# Reading an Interface: a Two-Helix Minibinder on the MgtE N Domain

The target is the intracellular N domain of an MgtE protein from Methyloligella; MgtE proteins are magnesium transporters. Its site poses a mixed chemical problem. Greasy side chains (Val10, Ile14, Val20, Phe21, Ile24, Leu35) want to be covered, yet polar and charged ones (Asn6, Lys13, Asp23, Asp27, Gln31, Lys38) sit among them and need partners. The binder is a 66-residue minibinder that meets the site with two helices.

All structures and all verdicts here come from computation; nothing has been measured. Each round compares one substitution, or a pair, with the baseline, meaning the best design so far.

Target sequence: MAVSLNGLNVLGKISGNSKVFSDIKPDADKQARSLVVKQIKAKPELDSVRAVKKAVGPSAFDSIIDGMSDAEIRTLLNKMDPHNKELRQARPAARRDHLRALTAGRAKIVQPPETEPKKRPAKPKPRRTLDLESMKAKAKGKR

Starting binder, the first baseline: SEELLEALEQQLHRLIDEILEAQGSPESKKLKKKFLKTLKRYVIVVDVILNGGSPAAAAAAAAASN

Predicted structure:
Amino acid sequence: MAVSLNGLNVLGKISGNSKVFSDIKPDADKQARSLVVKQIKAKPELDSVRAVKKAVGPSAFDSIIDGMSDAEIRTLLNKMDPHNKELRQARPAARRDHLRALTAGRAKIVQPPETEPKKRPAKPKPRRTLDLESMKAKAKGKR
Amino acid sequence: SEELLEALEQQLHRLIDEILEAQGSPESKKLKKKFLKTLKRYVIVVDVILNGGSPAAAAAAAAASN
């Protein structure tokens, strides 16, 4: 249900030819902001949002972020970076800067706790060589 | 529907190319008005589809915007 990258590239062509489109730019920018915000809300995953930024161009994208309310930014960040608990207590400007940093590659989303590697029904360690419940190394020989 | 969105996208890209070719001429003003109208239609169709509208509802909304 998302806008295709081909449709978003229309916006990138406008911003890349700003002199040519200067007389309709206020109206075109209004439509562009509406379209980009709808797309980001529909598909808030970071990779998708970065693709939107690439398609429309970084200057136009940053301008769109500047025009978003803090409520819109919070909603987007709750979906995009849901495990980042510091965002709840952040100031509005800090949330907006975090969104910019995520889309510029200067920040990463907070990951949930690491899943344990699929290495055992047993645990690691001290063993590495030898222990079992467990002290009977097979390596020494266990059972 | 995807077909309507693709048609509007192609029309928008064609209009950009025509505007760039007509740069500096009186014809470019008419092309820019058509481009903006088409862009508004595109946004309306996208909005209808994102809100779960049928292809028929999207086509009706696009026609009403003309």
């Amino acid at each position: 249900m998302a806008v295709s990258l081909n449709g978003l590239n229309v916006l990138g062509k406008i911003s890349g030819n700003s002199k040519v489109f200067s007389d309709i730019k206020p109206d075109a920018d209004k439509q562009a902001r509406s379209l980009v915000v709808k797309q980001i809300k529909a598909k808030p995953e970071l990779d998708s949002v970065r693709a939107v930024k690439k398609a429309v161009g970084p200057s136009a994208f940053d301008s769109i972020i500047d025009g978003m309310s803090d409520a819109e930014i919070r909603t987007l960040l709750n979906k995009m970076d849901p495990h980042n608990k510091e965002l709840r207590q952040a100031r509005p400007a800090a949330r907006r800067d975090h969104l910019r940093a995520l889309t510029a590659g200067r920040a990463k989303i907070v990951q949930p706790p690491e899943t344990e590697p699929k290495k055992r029904p047993a645990k690691p360690k001290p063993r590495r060589t030898l222990d079992l419940e467990s002290m009977k190394a097979k390596a020494k020989g266990k059972r | 529907s995807e077909e309507l969105l693709e048609a509007l996208e192609q029309q928008l890209h064609r209009l950009i190319d025509e505007i760039l070719e007509a740069q500096g001429s009186p014809e470019s003003k008419k092309l820019k008005k058509k481009f903006l109208k088409t862009l508004k239609r595109y946004v309306i169709v996208v909005d209808v589809i994102l809100n779960g509208g049928s292809p028929a509802a999207a086509a009706a909304a696009a026609a009403a915007s003309n």

## Round 1: K32H and L39P

Both positions are on binder helix 2. Lys32 forms a salt bridge with target Asp23, hydrogen-bonds to the backbone of Val20 and touches Ile24. Leu39 covers target Ala28 and Gln31. What happens when they become His and Pro together?

Prediction: the pair is predicted to destabilize the complex severely, and the baseline stays. No reliable interface is modelled, so there are no new contacts to read. Proline commonly disrupts helices, which may contribute, but the two effects cannot be separated.

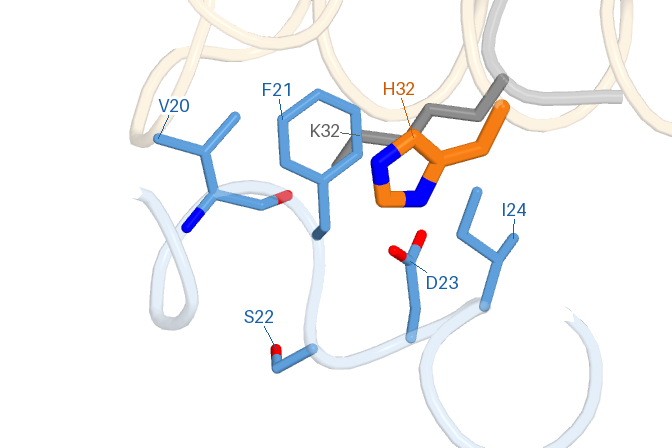
K32H, with the variant laid onto the earlier design's pose, near target Val20, Asp23 and Ile24; old side chain gray, new one orange, target residues blue. Here and below, any dashes link polar atoms that lie close in one sampled model; the text goes by what most predictions agree on, which may be fewer bonds.

## Round 2: Y42F

Tyr42, on binder helix 2, rests against target Gly7 and Leu35. Does the ring still do its job without its hydroxyl?

Prediction: the Phe variant is a poorer predicted binder, so the baseline is unchanged. Phe42 keeps both neighbors and adds Ser4. The contacts do not explain the loss; only the missing polar hydroxyl distinguishes the two side chains.

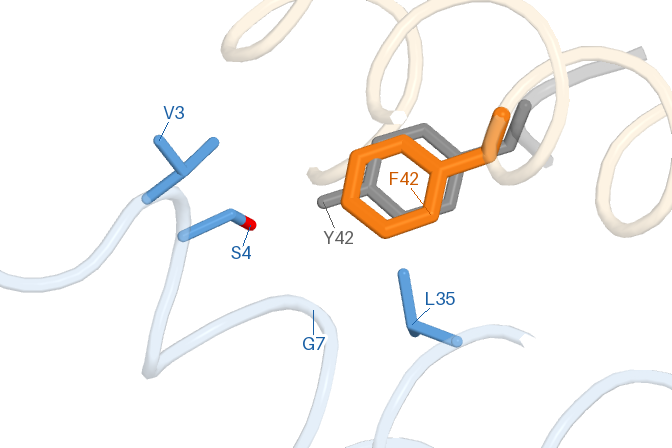
Y42F beside target Ser4, Gly7 and Leu35.

## Round 3: D47Y

Near the end of binder helix 2, Asp47 makes a salt bridge with target Lys38. Can an aromatic ring replace that charge?

Prediction: D47Y is predicted to weaken binding, and the baseline stands. Tyr47 still lies against Lys38, but the salt bridge is gone. Losing a negative partner for a positive side chain is the likely reason.

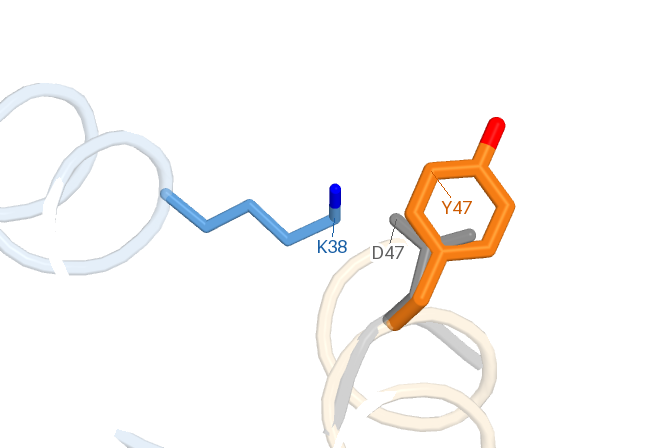
D47Y beside target Lys38.

## Round 4: F35Y

Phe35, on binder helix 2, sits against target Val10, Ile14 and Ile24, all greasy. How does this pocket take an added hydroxyl?

Prediction: the complex is predicted to bind worse with Tyr35, and the baseline is kept. Tyr35 holds Val10 and Ile14 but loses Ile24, while binder His13 shifts its packing from target Asn9 and Lys13 to Asn6. A polar group probably suits such nonpolar surroundings poorly.

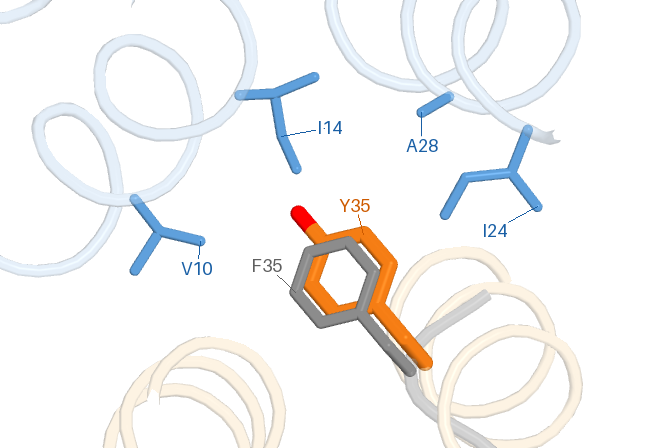
F35Y among target Val10, Ile14 and Ile24.

## Round 5: H13E

His13, on binder helix 1, hydrogen-bonds to target Asn6, including its backbone, and to target Lys13, and packs on Asn9 and Val10. Would a negative side chain serve better next to that lysine?

Prediction: H13E is predicted to destabilize the complex, leaving the baseline in place. Glu13 makes only marginal contact with Asn6 and Val10, and no salt bridge to Lys13 appears. The lost hydrogen bonds plausibly account for the drop.

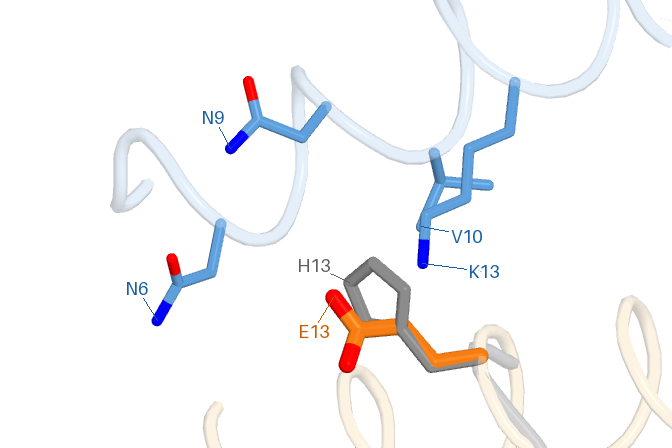
H13E near target Asn6, Asn9, Val10 and Lys13.

## Round 6: I16L and Q23L

Ile16, on binder helix 1, touches target Val10, Lys13 and Phe21. Gln23, in the loop between the helices, touches Val20. What does leucine at both positions do?

Prediction: the double variant is a poorer predicted binder; the baseline holds. Leu16 loses Val10, Leu23 keeps Val20, and binder His13 loses its contacts with target Asn9 and Lys13. That disturbance may matter, but neither substitution can be blamed alone.

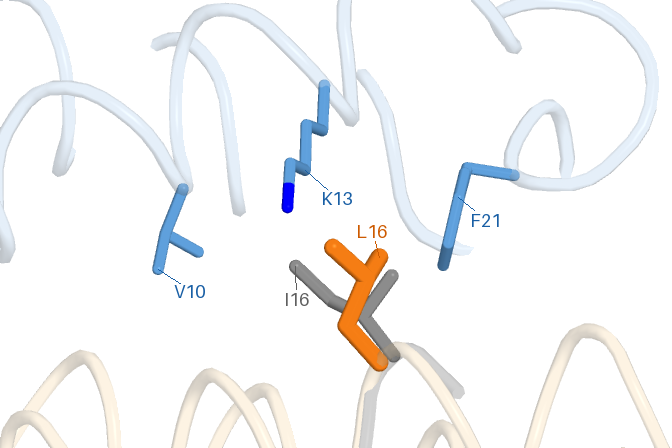
I16L near target Val10, Lys13 and Phe21.

## Round 7: H13Q

Binder His13 is again the site, with its hydrogen bonds to target Asn6 and Lys13. Can Gln, polar but uncharged, stand in?

Prediction: Gln13 is predicted to weaken binding, and the baseline does not move. Only packing on Val10 remains. Being polar is apparently not enough here; the hydrogen bonds have to form.

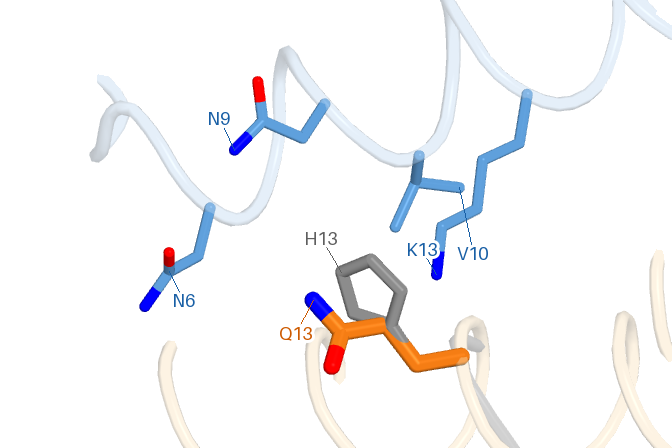
H13Q near target Asn6, Asn9, Val10 and Lys13.

## Round 8: L36K and V46W

Both residues are on binder helix 2. Leu36 covers target Asp27 and Ala28; Val46 covers Val3 and Leu35. What follows from a positive charge at one and a large aromatic at the other?

Prediction: together they are predicted to bind worse, so the baseline remains. Lys36 touches Ile24 and Asp27 but not Ala28. Trp46 reaches Ser4, Leu5, Leu35 and Gln39, with a hydrogen bond to the backbone of Ser4. Meanwhile, binder Glu9 loses its hydrogen bond to Ser4 and His13 loses one to Asn6. New contacts seem not to repay those losses, though the pair cannot be untangled.

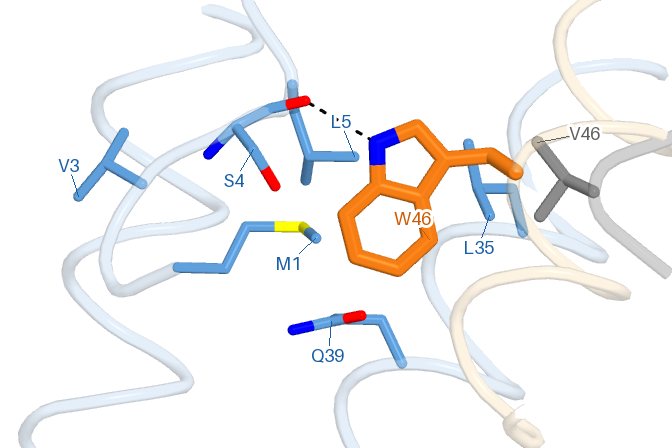
V46W near target Ser4, Leu5, Leu35 and Gln39.

## Round 9: E9R and F35Y

Glu9, on binder helix 1, hydrogen-bonds to target Ser4 and packs on Gly7. Phe35 fills its place by Val10, Ile14 and Ile24. How does a charge reversal at 9 combine with Tyr35?

Prediction: the pair is predicted to destabilize the complex by a wide margin; the baseline stays. No dependable interface is modelled. F35Y alone costs less in Round 4, so E9R probably adds to the damage, but the contacts cannot show how.

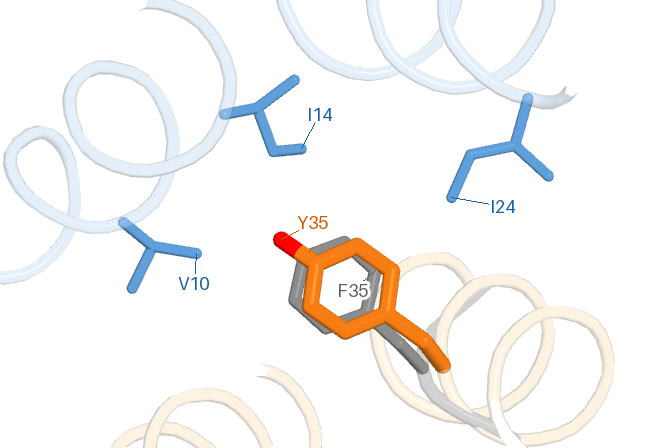
F35Y, one of this round's two substitutions, near target Val10, Ile14 and Ile24.

## Round 10: Q11E

Gln11 is on binder helix 1 and has no steady contact with the target. Does a new negative charge matter there?

Prediction: Q11E is predicted to leave binding about the same, and the baseline is retained. Glu11 has no steady target contact either, which fits the small effect.

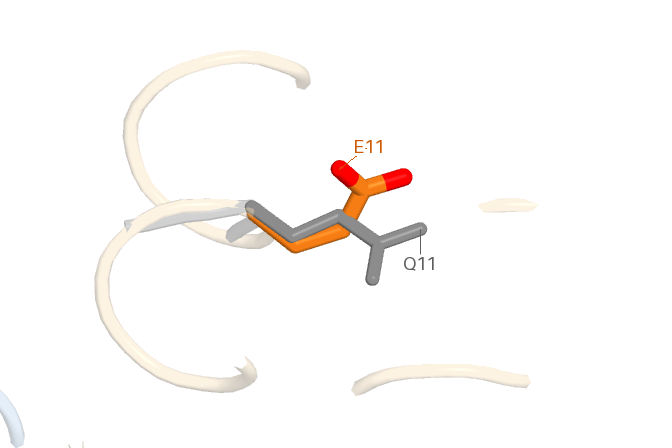
Q11E, with no target residue close enough to be drawn.

## Round 11: L50S

Leu50, at the far end of binder helix 2, packs on target Lys38 and Ala42. What if this greasy side chain becomes small and polar?

Prediction: the Ser variant is predicted to bind about as well as the baseline, which is kept. Ser50 touches Met1 instead of Lys38 and Ala42. This edge position seems tolerant of lost greasy contact.

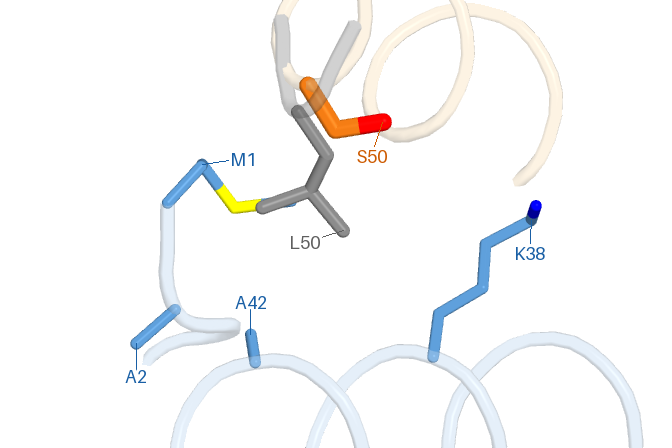
L50S near target Met1, Lys38 and Ala42.

## Round 12: L12R and F35M

Leu12, on binder helix 1, packs on target Val10, which Phe35 also touches, along with Ile14 and Ile24. What do Arg12 and Met35 do together?

Prediction: this pair is a far poorer predicted binder, and the baseline stands. No interface is modelled with confidence. A positive charge facing a nonpolar valine is a plausible problem, but the share owed to F35M is unknown.

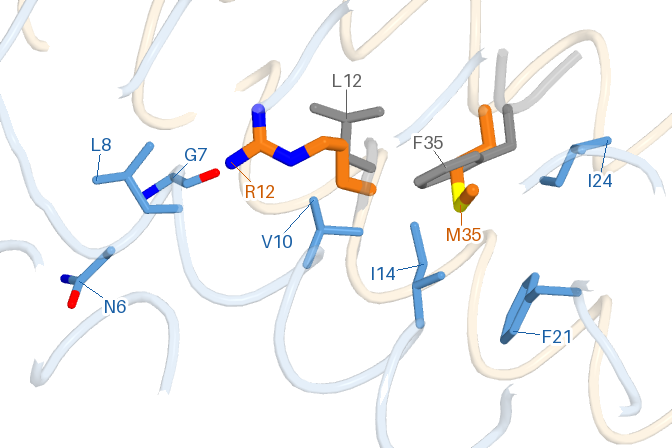
L12R and F35M near target Val10, Ile14, Phe21 and Ile24.

## Round 13: F35P

Phe35 is now changed alone, from the same contacts with target Val10, Ile14 and Ile24. Can proline occupy this helical position?

Prediction: F35P is predicted to weaken binding drastically; the baseline is unchanged. No trustworthy interface remains. Proline fits poorly within a helix and also lacks the aromatic ring, so either loss could be responsible.

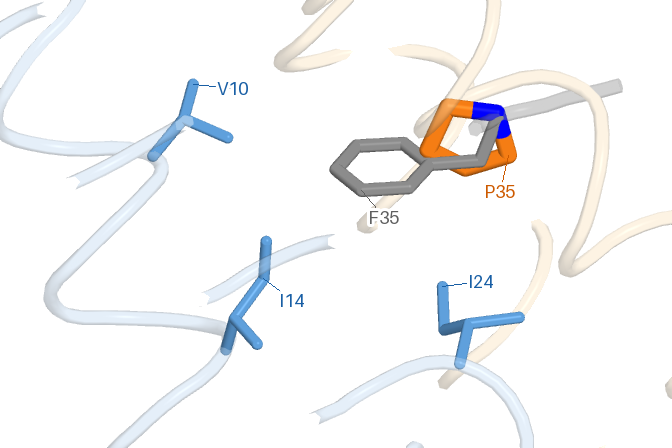
F35P near target Val10, Ile14 and Ile24.

## Round 14: H13D

Binder His13, partner of target Asn6 and Lys13, becomes Asp, a shorter acid than Glu. Does the shorter acid pair with the lysine?

Prediction: Asp13 is predicted to bind worse, and the baseline stays. It does form a salt bridge with Lys13, but its contacts with Asn6, Asn9 and Val10 vanish. Elsewhere, binder Leu39 gains Leu11, Leu50 gains Val3, and Val43 loses Leu35. One salt bridge apparently does not replace the histidine's wider set of contacts.

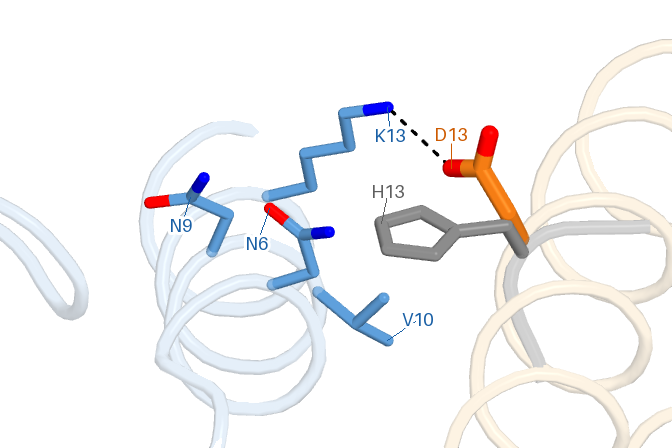
H13D near target Asn6, Asn9, Val10 and Lys13.

## Round 15: E2D

Glu2, near the start of binder helix 1, has no steady target contact. Does shortening it, with the charge kept, change anything?

Prediction: E2D is predicted to strengthen binding and becomes the new baseline. Asp2 has no steady target contact either, so the interface offers no explanation.

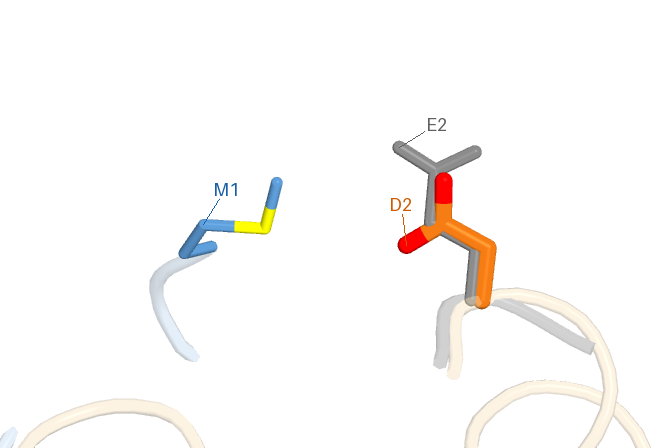
E2D, with target Met1 drawn nearby.

## Round 16: L39E

The baseline now carries E2D. Its Leu39, on binder helix 2, packs on target Ala28 and Gln31. Can a charged side chain cover the same pair?

Prediction: Glu39 is predicted to destabilize the complex, so the E2D design remains the baseline. It touches the same two residues, while binder Phe35 loses Ile24. A charge resting on nonpolar Ala28 is a likely cost.

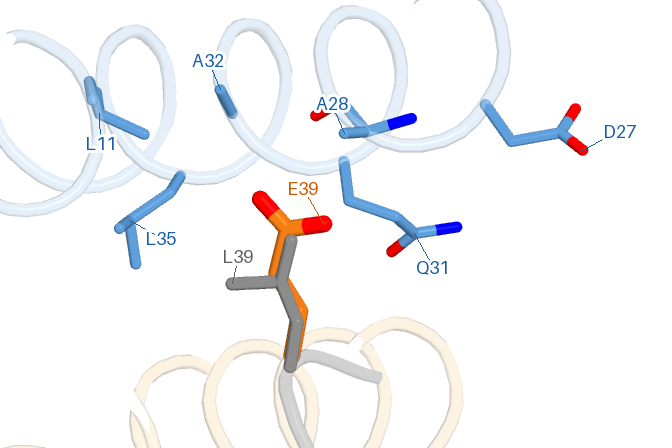
L39E near target Ala28 and Gln31.

## Round 17: L12V and L20I

Both positions are on binder helix 1. Leu12 packs on target Val10, and Leu20 on Asn17 and Val20. What happens when both swap one aliphatic shape for another?

Prediction: the pair is a better predicted binder, and both substitutions join E2D in the new baseline. Val12 keeps Val10; Ile20 keeps only Asn17. Binder Ile16 and Phe35 lose Val10, while Glu9 gains a hydrogen bond to Asn6. That polar gain may help, but credit cannot be divided between the two.

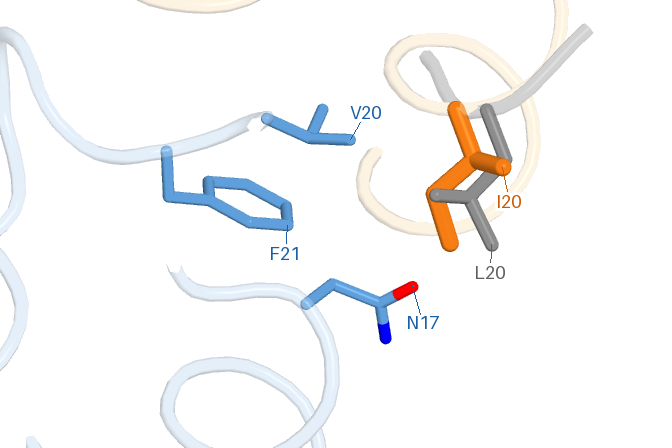
L20I near target Asn17, Val20 and Phe21.

## Round 18: L36R

In this baseline, Leu36 on binder helix 2 packs on target Ile24, Asp27 and Ala28. Is a positive charge beside Asp27 a good trade?

Prediction: L36R is predicted to bind far worse, and the baseline is kept. Arg36 does form a salt bridge with Asp27 and still touches Ile24, but loses Ala28; binder Leu39 also loses Val10. The charge pair seems not to make up for the lost greasy cover.

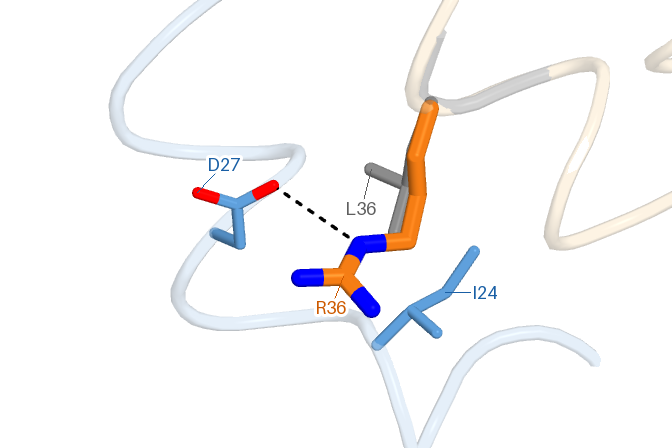
L36R near target Ile24 and Asp27, with the old binder laid onto the new pose.

## Round 19: L50V

Leu50, at the end of binder helix 2, now packs on target Ala2, Lys38 and Ala42. What does a smaller aliphatic side chain do here?

Prediction: Val50 is predicted to stabilize the complex, and L50V enters the baseline. Val50 touches only Ala42, while binder Glu9 loses Gly7 and Leu39 loses Val10. With fewer contacts listed, the gain is not explained by them.

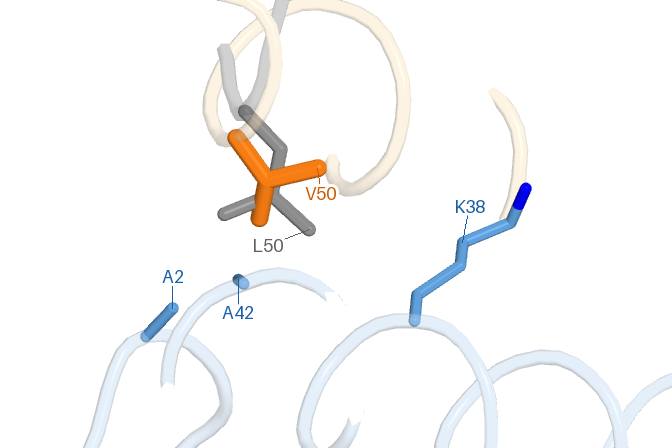
L50V near target Ala2, Lys38 and Ala42.

## The final design

The best design carries E2D, L12V, L20I and L50V. It is predicted to bind far better than the start, through a confidently modelled interface.

Final binder sequence: SDELLEALEQQVHRLIDEIIEAQGSPESKKLKKKFLKTLKRYVIVVDVIVNGGSPAAAAAAAAASN

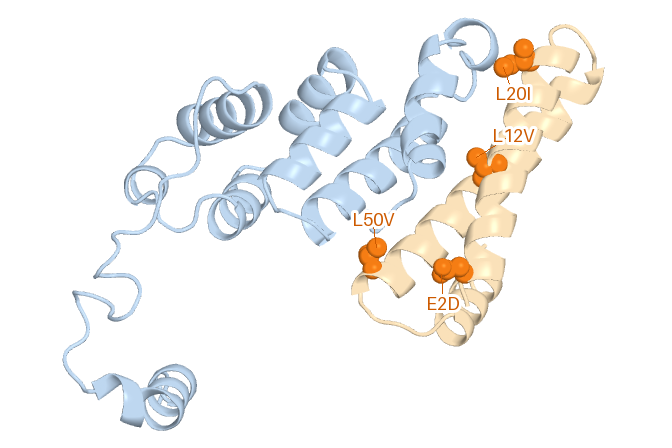
The whole final complex, target pale blue and binder pale orange, with side chains that differ from the start as orange spheres.

## What this target wants from a binder

The predictions favor a greasy core on binder helix 2. Position 35 wants Phe: Tyr and Pro each cost binding alone, and Met fails only in company with L12R. Positions 36 and 39 want Leu over target Ala28 and its neighbors. Arg at 36 and Glu at 39 lose out even where contacts persist or a salt bridge forms.

Around that core, specific polar partners matter. His13 is favored over Glu, Gln and Asp, apparently for its hydrogen bonds to target Asn6. Asp47 suits Lys38, and Tyr42 is preferred to Phe for reasons the contacts leave open. Lys32 pairs with Asp23, but its value is untested on its own, as is that of Glu9.

On helix 1, Val12 and Ile20 are favored as a pair. Position 50, at the edge, tolerates Ser and favors Val. Position 2 favors Asp without touching the target, a reminder that contacts do not explain everything.

The predictions advise against proline within helix 2, charges placed over the greasy patch, and trading a well-matched side chain for one new salt bridge.